# Fitting an antibody to a bacterial polymerase beta domain

This site asks a binder to solve several chemical problems at once. Exposed leucines, isoleucines and valines need close nonpolar cover, yet they lie among charged side chains and backbone groups that are costly to bury without polar partners.

The target is a bacterial DNA polymerase beta domain protein region: MKTPLALPIKIPIVKLKDFCQRNEIDKLSLFGSVLREDFTPESDVDLLVEFAKGKTPGLAIVDLQDELSQMLGREVDLRTPAELSHFFRERVLSEAVIIYAKN

The starting binder is an antibody Fv: VH: QVQLLESGAVLARPGTSVKISCKASGFTVTNYIMHWVKQRPGQGLEWIGGNVSPKRSPMYDPKFQGRVTITADTSTSTVFMELSSLRSEDTAVYYCARTDLSSLGYWGQGTLVTVSS VL: DIQMTQSPSSLSASVGDRVTITCKASQDIDDYLSWYQQKPEKAPKSLIYYADQLEDGVPSRFSGSGSGTDYTLTISSLQPEDFATYYCLQSEGTPPTFGGGTKVEIK

Predicted complex (target, then binder):
């Protein structure tokens, strides 16, 4: 998957694709402030991750978050849909910008 | 089955505005960045602008800033581009496109806008 | 703006020829370069993204290479359907900018 054009962050596409394939990720998306005008150089990057069926890593998601933070050169907040507040889950899913999807 | 269907050709007078549409099917428009690209007859491709979210202002090439407005209607899965204060050099084919794999992977068929006095 | 200089502006070639098209960026674009093919009165078609990654369904005779500021599209054995205009696009900086295009013609 590739950097969407006109985003305020750079995404190392080949490294991201390899990361997603190794960790059995079906979809990875941007959400939160990166999609808004209030995003700054100090802002965390919110990522929404959807794993292949039965492949959610449990506590190892913290290790995935750390690897993504090193890859993007900034703090990453990695969430699954289940970890989103039920009040906001549908809105986040409908507005999130996909940066990786498994074929 | 990703498809982008643009509105039909337009004949316009200088100083007026045109609004062209790009109807998407096979995906949710708010999950992707949608772009507009200009091509004058016999000329190359030129990026106009793009919009990633209803909560962010679109980004535009400075050459079009102030005359172009990109909007979307999520209920109809349609993206629009409005170009105002039309000039003869605005005669061109206008393409909508969707980002795919760090490229413009899906394109509309193009909308010819002809500006004539 | 990042300027993309594409060369040659046109070339004539025969079926079976090896064709090479170059794009040079005014600054490092970190492999954020894509290649497009456009036939008359048709929308462009994406061939290559991230400098050297082939889009699905694109024949293996197409390849991309390069890094930094210098990038190349190669067609190893030109086919009749490859006579078209080719464009590069950088997406490292905003605005994204296209090269001027290369028209590949029958000799």
């Amino acid at each position: 998957m590739k950097t969407p054009l006109a985003l305020p962050i750079k995404i190392p596409i080949v490294k991201l694709k390899d990361f997603c394939q190794r960790n059995e990720i079906d979809k990875l998306s941007l959400f939160g402030s990166v999609l808004r005008e209030d995003f700054t150089p100090e802002s965390d990057v919110d990522l929404l991750v959807e794993f292949a069926k039965g492949k959610t890593p449990g506590l190892a998601i913290v290790d995935l978050q750390d690897e993504l933070s090193q890859m993007l050169g900034r703090e990453v907040d990695l969430r699954t849909p289940a970890e989103l507040s039920h009040f906001f889950r549908e809105r986040v899913l409908s507005e999130a910008v996909i940066i990786y999807a498994k074929n | 089955q990703v498809q982008l269907l643009e509105s039909g050709a337009v004949l316009a007078r200088p100083g007026t505005s045109v609004k062209i549409s790009c109807k998407a099917s096979g995906f949710t428009v708010t999950n992707y960045i949608m772009h507009w690209v200009k091509q004058r007859p016999g000329q190359g491709l030129e990026w106009i602008g793009g919009n990633v979210s209803p909560k962010r202002s679109p980004m535009y090439d400075p050459k079009f800033q102030g005359r172009v407005t990109i909007t979307a209607d999520t209920s109809t899965s349609t993206v629009f581009m409005e170009l105002s204060s039309l000039r003869s050099e605005d005669t061109a084919v206008y393409y909508c496109a969707r980002t795919d794999l760090s490229s413009l992977g899906y394109w509309g068929q193009g909308t010819l806008v002809t500006v004539s006095s | 703006d990042i300027q993309m200089t594409q060369s040659p502006s046109s070339l004539s070639a025969s079926v079976g020829d090896r064709v090479t098209i170059t794009c040079k960026a005014s600054q490092d674009i970190d492999d954020y370069l894509s290649w497009y093919q456009q036939k008359p009165e048709k929308a462009p078609k994406s061939l290559i993204y991230y400098a050297d990654q082939l889009e699905d369904g694109v024949p293996s005779r197409f390849s991309g290479s390069g890094s930094g500021t210098d990038y190349t599209l190669t067609i190893s054995s030109l086919q009749p359907e490859d006579f078209a205009t080719y464009y590069c696009l950088q997406s490292e900086g905003t605005p994204p900018t296209f090269g001027g295009g290369t028209k590949v013609e029958i000799k």

Residues are numbered sequentially along each chain, rather than by an antibody convention. All structures are predictions, and every binding outcome is computed from them rather than measured. Each round alters the current lead, the best design so far.

## Round 1

With heavy-chain N31I/R56Y and light-chain E92D, computed binding goes down sharply. No reliable pose emerges, so only the old contacts offer clues. Heavy-chain Asn31 hydrogen-bonds to the backbone of target Leu93, Ser94, Ala96 and Ile98, and heavy-chain Arg56 to that of target Arg36. Isoleucine has no polar side-chain atoms and tyrosine differs from arginine in shape and charge, so either could disrupt this network.

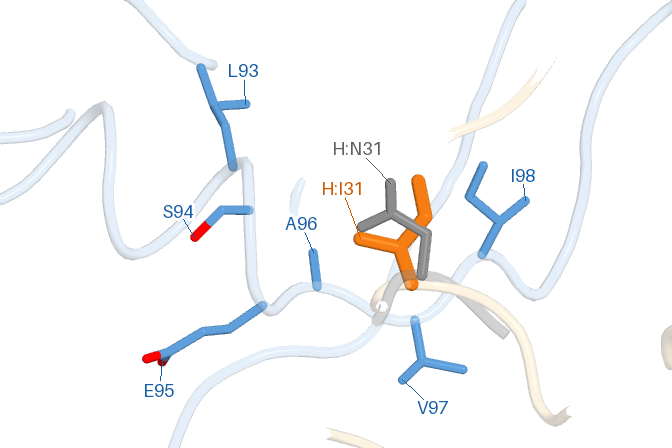
Heavy-chain N31I beside target Leu93 to Ile98, with the old side chain gray, the new one orange and target residues blue. Here and below, any dashes link polar atoms that lie close in one sampled model; only those that persist from model to model count as bonds in the text.

## Round 2

Heavy-chain T30N/N31S/L101V sends computed binding far down, and the complex cannot be modelled with confidence. In the lead, heavy-chain Thr30 bonds to the backbone of target Ser94, while heavy-chain Leu101 has no consistent partner. Serine keeps position 31 polar, but may be too short to replace an amide that both donates and accepts hydrogen bonds.

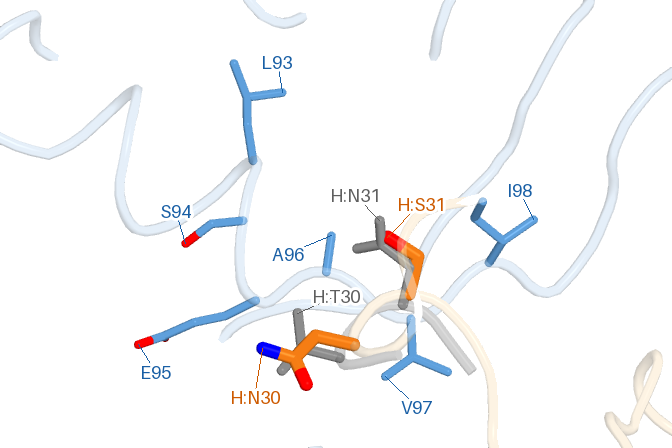
Heavy-chain T30N/N31S beside target Leu93 to Ile98.

## Round 3

Computed binding goes down steeply with heavy-chain N31W/S57R/D100Q, again leaving the pose uncertain. Tryptophan may be too bulky for heavy-chain Asn31's place against the target backbone. Arginine might seem a natural partner for target Glu37, but it is much longer than heavy-chain Ser57, which already hydrogen-bonds to that residue.

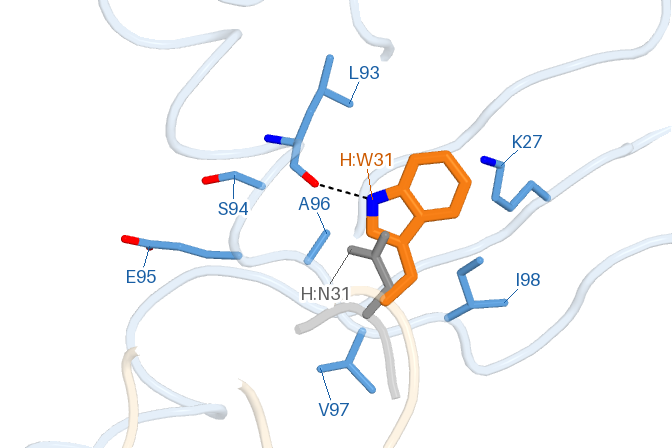
Heavy-chain N31W with target Lys27 and Leu93 to Ile98.

## Round 4

For heavy-chain S53F/L101Y with light-chain Y32F, computed binding goes down. Heavy-chain Tyr101 gains contact with target Ile13, but heavy-chain Ser102 and light-chain residue 32 lose theirs. Heavy-chain Phe53 finds no steady partner. Light-chain Phe32 rests against target Lys10 and Ile11 but, lacking tyrosine's hydroxyl, gives up a hydrogen bond to the Ile11 backbone, a plausible part of the cost.

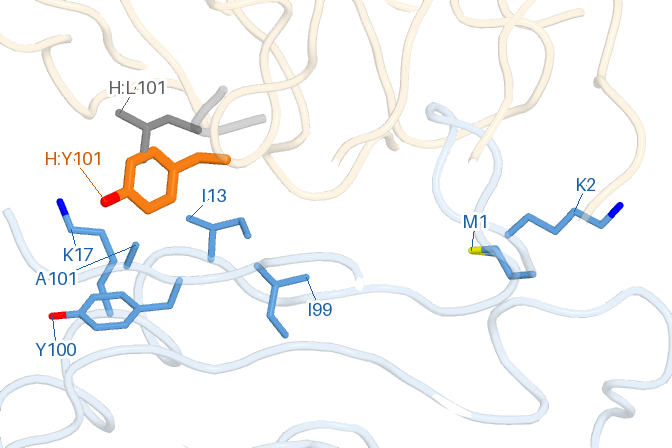
Heavy-chain L101Y with target residues including Ile13, Lys17 and Tyr100.

## Round 5

Heavy-chain T30V joins light-chain E55R/E92D, and computed binding goes up substantially. All three mutations pass into the new lead.

Light-chain Glu92 formed a salt bridge with target Lys10; the shorter Asp92 pairs with both Lys2 and Lys10, perhaps because its charge sits better between them. Since E92D also appeared in round 1, that drop likely involved its companions. Heavy-chain Val30 gives up the bond to target Ser94 and only brushes the surface, and light-chain residue 55 has no steady contact before or after.

Elsewhere, heavy-chain Ile33, Ser53 and Arg56 gain packing on target Val97, Leu35 and Pro8, respectively, while heavy-chain Asn31 loses its bond to target Leu93. No single mutation can be credited with the gain.

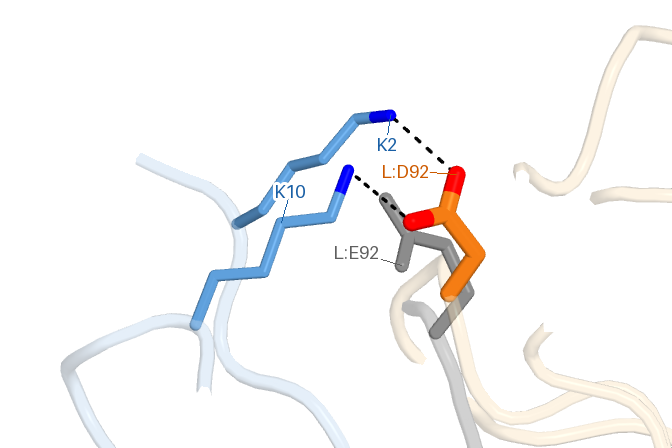
Light-chain E92D with target Lys2 and Lys10.

## Round 6

Combining heavy-chain V52I/K55Y with light-chain R55E makes computed binding go down markedly, with no dependable pose. Heavy-chain Val52 only grazed the target, whereas heavy-chain Lys55 formed a salt bridge with target Glu95 that tyrosine cannot reproduce. The light-chain reversal also undoes part of round 5, so the cause remains open.

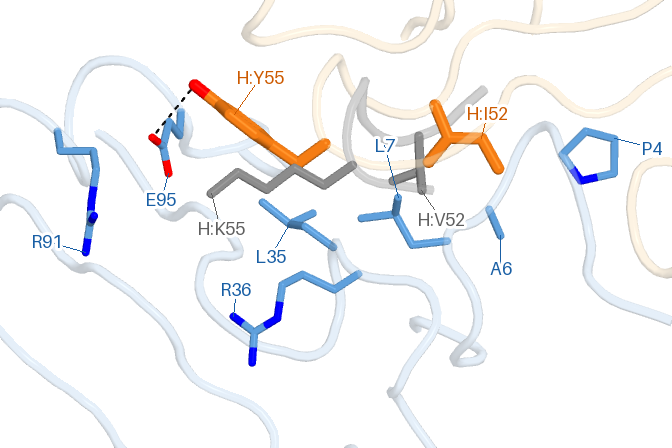
Heavy-chain V52I/K55Y with target residues including Leu7, Leu35, Arg91 and Glu95.

## Round 7

Under heavy-chain V52E and light-chain D30M/Q53Y, computed binding goes far down and the placement becomes unreliable. Heavy-chain position 52 faces target Ala6, Leu7, Leu35 and Val97, nonpolar surroundings that would poorly accommodate a carboxylate. Methionine also cannot keep light-chain Asp30's salt bridge to target Lys10, and tyrosine may disturb light-chain Gln53's fit against target Val14.

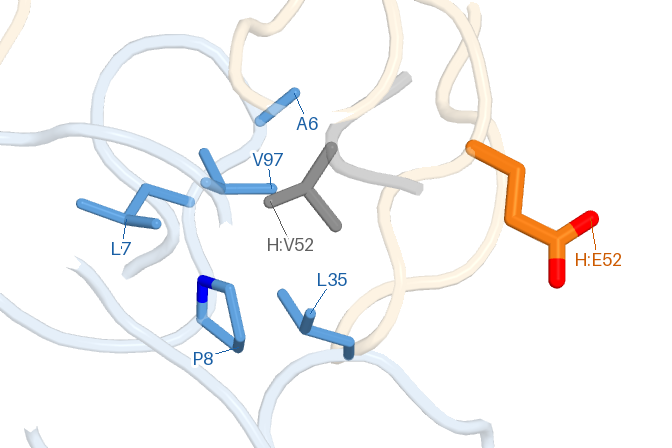
Heavy-chain V52E, laid onto the lead's pose, with target Ala6, Leu7, Pro8, Leu35 and Val97.

## Round 8

Heavy-chain G50K/L101F plus light-chain D56V takes computed binding down a long way. With no trustworthy pose, crowding is only a guess: lysine adds length and charge where heavy-chain Gly50 skims target Ala6, and phenylalanine enlarges heavy-chain Leu101, which in this lead rests on target Ile13. Light-chain Asp56 had no regular contact to lose.

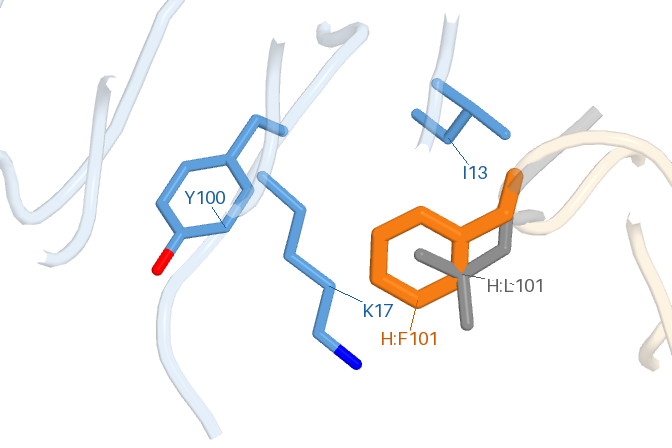
Heavy-chain L101F, superimposed on the lead's pose, with target Ile13, Lys17 and Tyr100.

## Round 9

When heavy-chain V52E accompanies light-chain Y32M/L89H, computed binding goes down heavily, and no convincing pose results. Glutamate again occupies a position facing nonpolar residues. Methionine removes the light-chain Tyr32 hydroxyl that can bond to the target Ile11 backbone, and histidine adds polarity where light-chain Leu89 grazes target Leu5. Any of these could contribute.

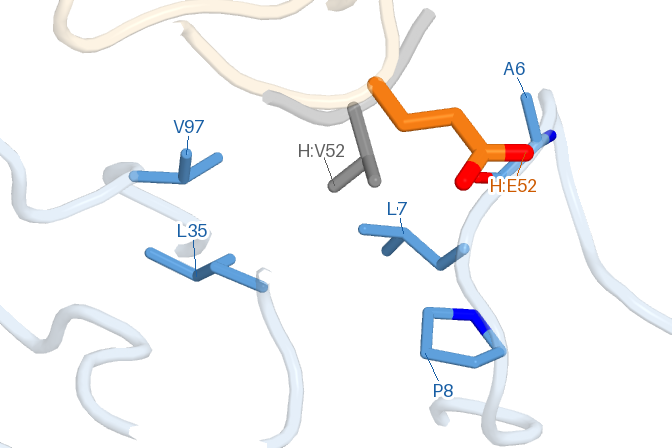
Heavy-chain V52E with target Ala6, Leu7, Pro8, Leu35 and Val97.

## Round 10

Heavy-chain S53I with light-chain Q53Y/S91F drives computed binding sharply down. Heavy-chain Ile53 packs against target Leu35 and Val97 but forfeits serine's hydrogen bond to the Leu35 backbone. Light-chain Tyr53 loses target Val14, and light-chain Phe91 only grazes target Leu5, where serine packed.

The pose shifts, and heavy-chain Ile33, Arg56 and residue 57 lose interactions with target Leu7, Pro8 and Glu37, respectively. The added bulk seems to displace the binder.

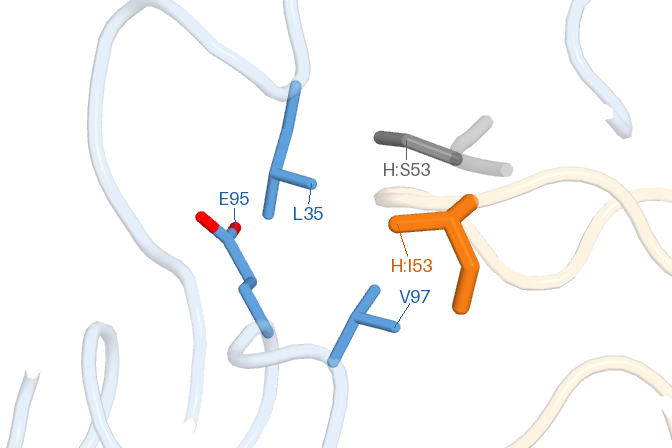
Heavy-chain S53I with target Leu35, Glu95 and Val97.

## Round 11

Computed binding goes up with heavy-chain V52I/S57T and light-chain Y50S, and this variant becomes the lead.

Where valine made glancing contact, heavy-chain Ile52 packs on target Leu7, Pro8, Leu35 and Val97, suggesting that its extra carbon fills a hydrophobic gap. V52I alone therefore seems an unlikely explanation for round 6. Heavy-chain Thr57 retains a hydroxyl and the hydrogen bonds to target Glu37. Heavy-chain Arg56 gains a bond to the target Val34 backbone.

There are losses too: light-chain Ser50 scarcely reaches target Ile13 and Val14, which tyrosine covered, and heavy-chain Ile33 leaves target Val97. The improvement belongs to the combination.

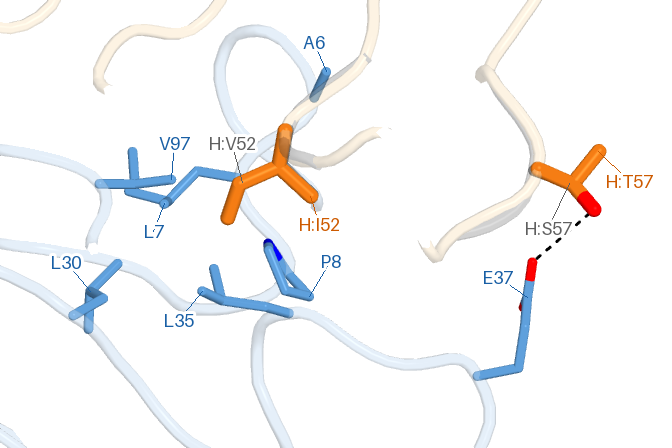
Heavy-chain V52I/S57T with target residues including Leu7, Pro8, Leu35, Glu37 and Val97.

## Round 12

With heavy-chain K55P and light-chain Y49H/D92E, computed binding goes down strongly. Heavy-chain Pro55 rests on target Arg36 and removes a like-charge pairing with Arg91, but loses the Glu95 salt bridge. Light-chain His49 gives up tyrosine's hydrogen bond to target Lys17 and most of its contact with Ile13. Light-chain Glu92 keeps target Lys10 but loses Lys2, mirroring round 5.

Heavy-chain Ile52 also loses target Pro8, Leu35 and Val97, although heavy-chain Arg56 picks up Val97.

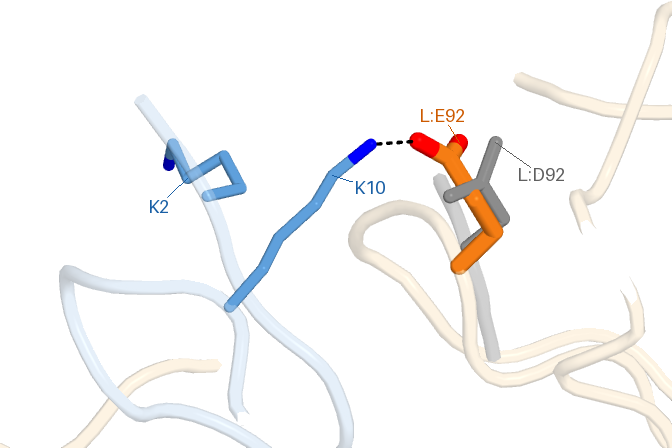
Light-chain D92E with target Lys2 and Lys10.

## Round 13

Heavy-chain K55P, paired with light-chain A51T/P96F, brings computed binding far down. Light-chain residue 51 still lacks a steady contact, and residue 96 still packs on target Leu5. Heavy-chain Pro55 again sacrifices the salt bridge to target Glu95, while heavy-chain Ile52 loses target Pro8 and Leu35, and heavy-chain Ser53 its backbone partner at Leu35. Similar damage in both K55P variants suggests that proline distorts CDR-H2.

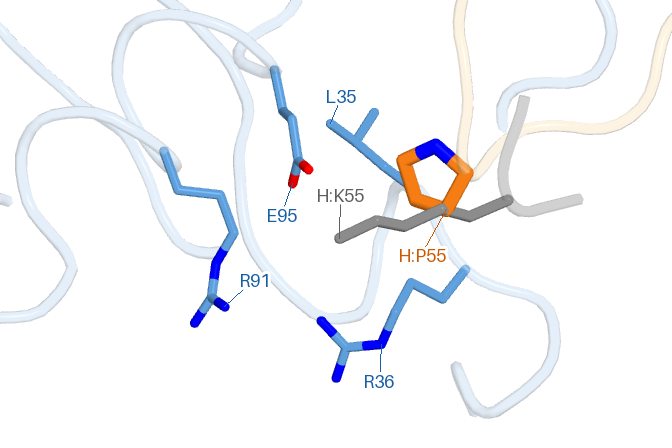
Heavy-chain K55P with target Leu35, Arg36, Arg91 and Glu95.

## Round 14

After heavy-chain H35I and light-chain D30E/P96I, computed binding goes down by a wide margin. Light-chain Glu30 keeps the salt bridge to target Lys10, and light-chain Ile96 stays on target Leu5. Heavy-chain Ile35 loses histidine's contact with Leu5, which instead gains packing from heavy-chain Thr99 and a backbone bond from light-chain Ser91.

Heavy-chain Ile52 trades target Leu35 and Val97 for Ala6, and heavy-chain Met59 leaves target Thr3. Remodelling around Leu5 may spoil the fit nearby, though these mixed changes do not clearly explain so large a drop.

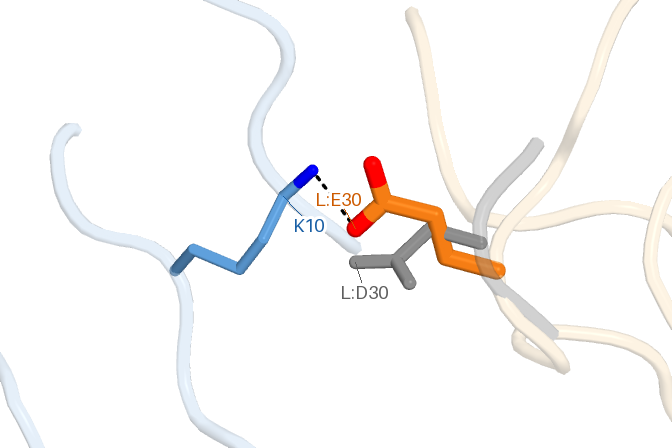
Light-chain D30E with target Lys10.

## Round 15

Heavy-chain N31Y/I52T/L101I makes computed binding go down steeply, without a credible pose. Tyrosine replaces the compact heavy-chain Asn31 amide that bonded to the target backbone, and threonine is smaller and more polar than the well-packed heavy-chain Ile52. Both are likelier causes than the change at heavy-chain Leu101, which only brushed target Ile13 and Lys17.

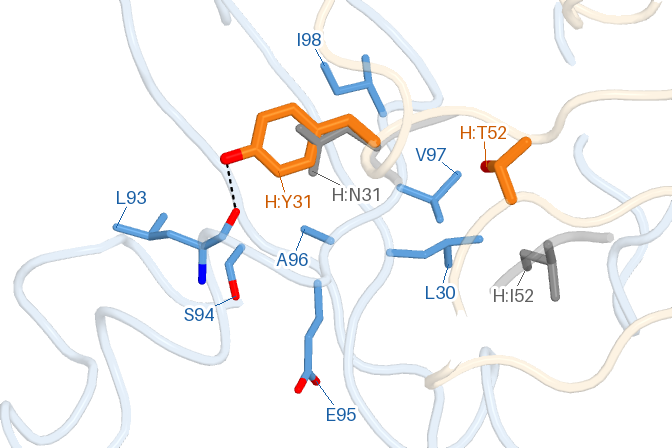
Heavy-chain N31Y/I52T with target Leu30 and Leu93 to Ile98.

## The final design

The best design comes from round 11, with a confidently modelled interface and computed binding far above the start. It carries heavy-chain T30V/V52I/S57T and light-chain Y50S/E55R/E92D.

Final sequences: VH: QVQLLESGAVLARPGTSVKISCKASGFTVVNYIMHWVKQRPGQGLEWIGGNISPKRTPMYDPKFQGRVTITADTSTSTVFMELSSLRSEDTAVYYCARTDLSSLGYWGQGTLVTVSS VL: DIQMTQSPSSLSASVGDRVTITCKASQDIDDYLSWYQQKPEKAPKSLIYSADQLRDGVPSRFSGSGSGTDYTLTISSLQPEDFATYYCLQSDGTPPTFGGGTKVEIK

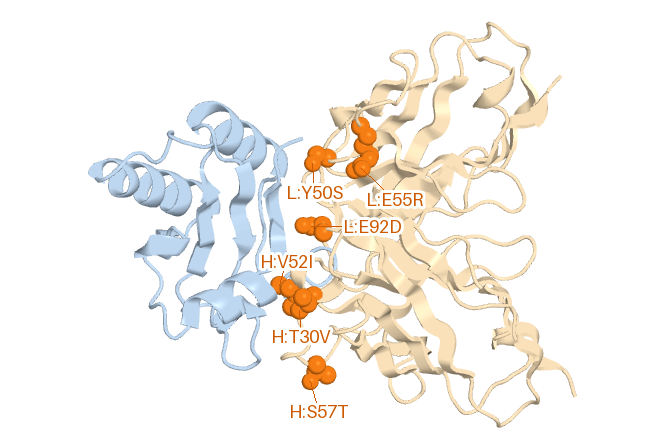
The final complex, with the target pale blue, the binder pale orange and side chains that differ from the start as orange spheres.

## What this target wants

Because mutations always come in groups, these preferences are inferences. On the heavy chain, the predictions favor Asn31 against the backbone of target Ser94, Ala96 and Ile98; every variant replacing it loses a reliable pose. They favor a snug aliphatic side chain, Ile52, among target Leu7, Pro8, Leu35 and Val97. Around it, small hydroxyl residues at 53 and 57 bond to target Leu35 and Glu37, Lys55 pairs with target Glu95, and Arg56 bonds to the backbone of target Val34 and Arg36.

On the light chain, they favor short acids, Asp30 toward target Lys10 and Asp92 toward Lys2 and Lys10. Tyr32 and Tyr49 combine packing with hydrogen bonds to target Ile11 and Lys17, respectively. Target Leu5 is cradled by heavy-chain His35 and Leu104 and light-chain Ser91 and Pro96.

The predictions disfavor charge at heavy-chain 52, proline at heavy-chain 55, added bulk around target Leu5, and trading an established hydrogen bond to the Leu35 or Ile11 backbone for nonpolar contact.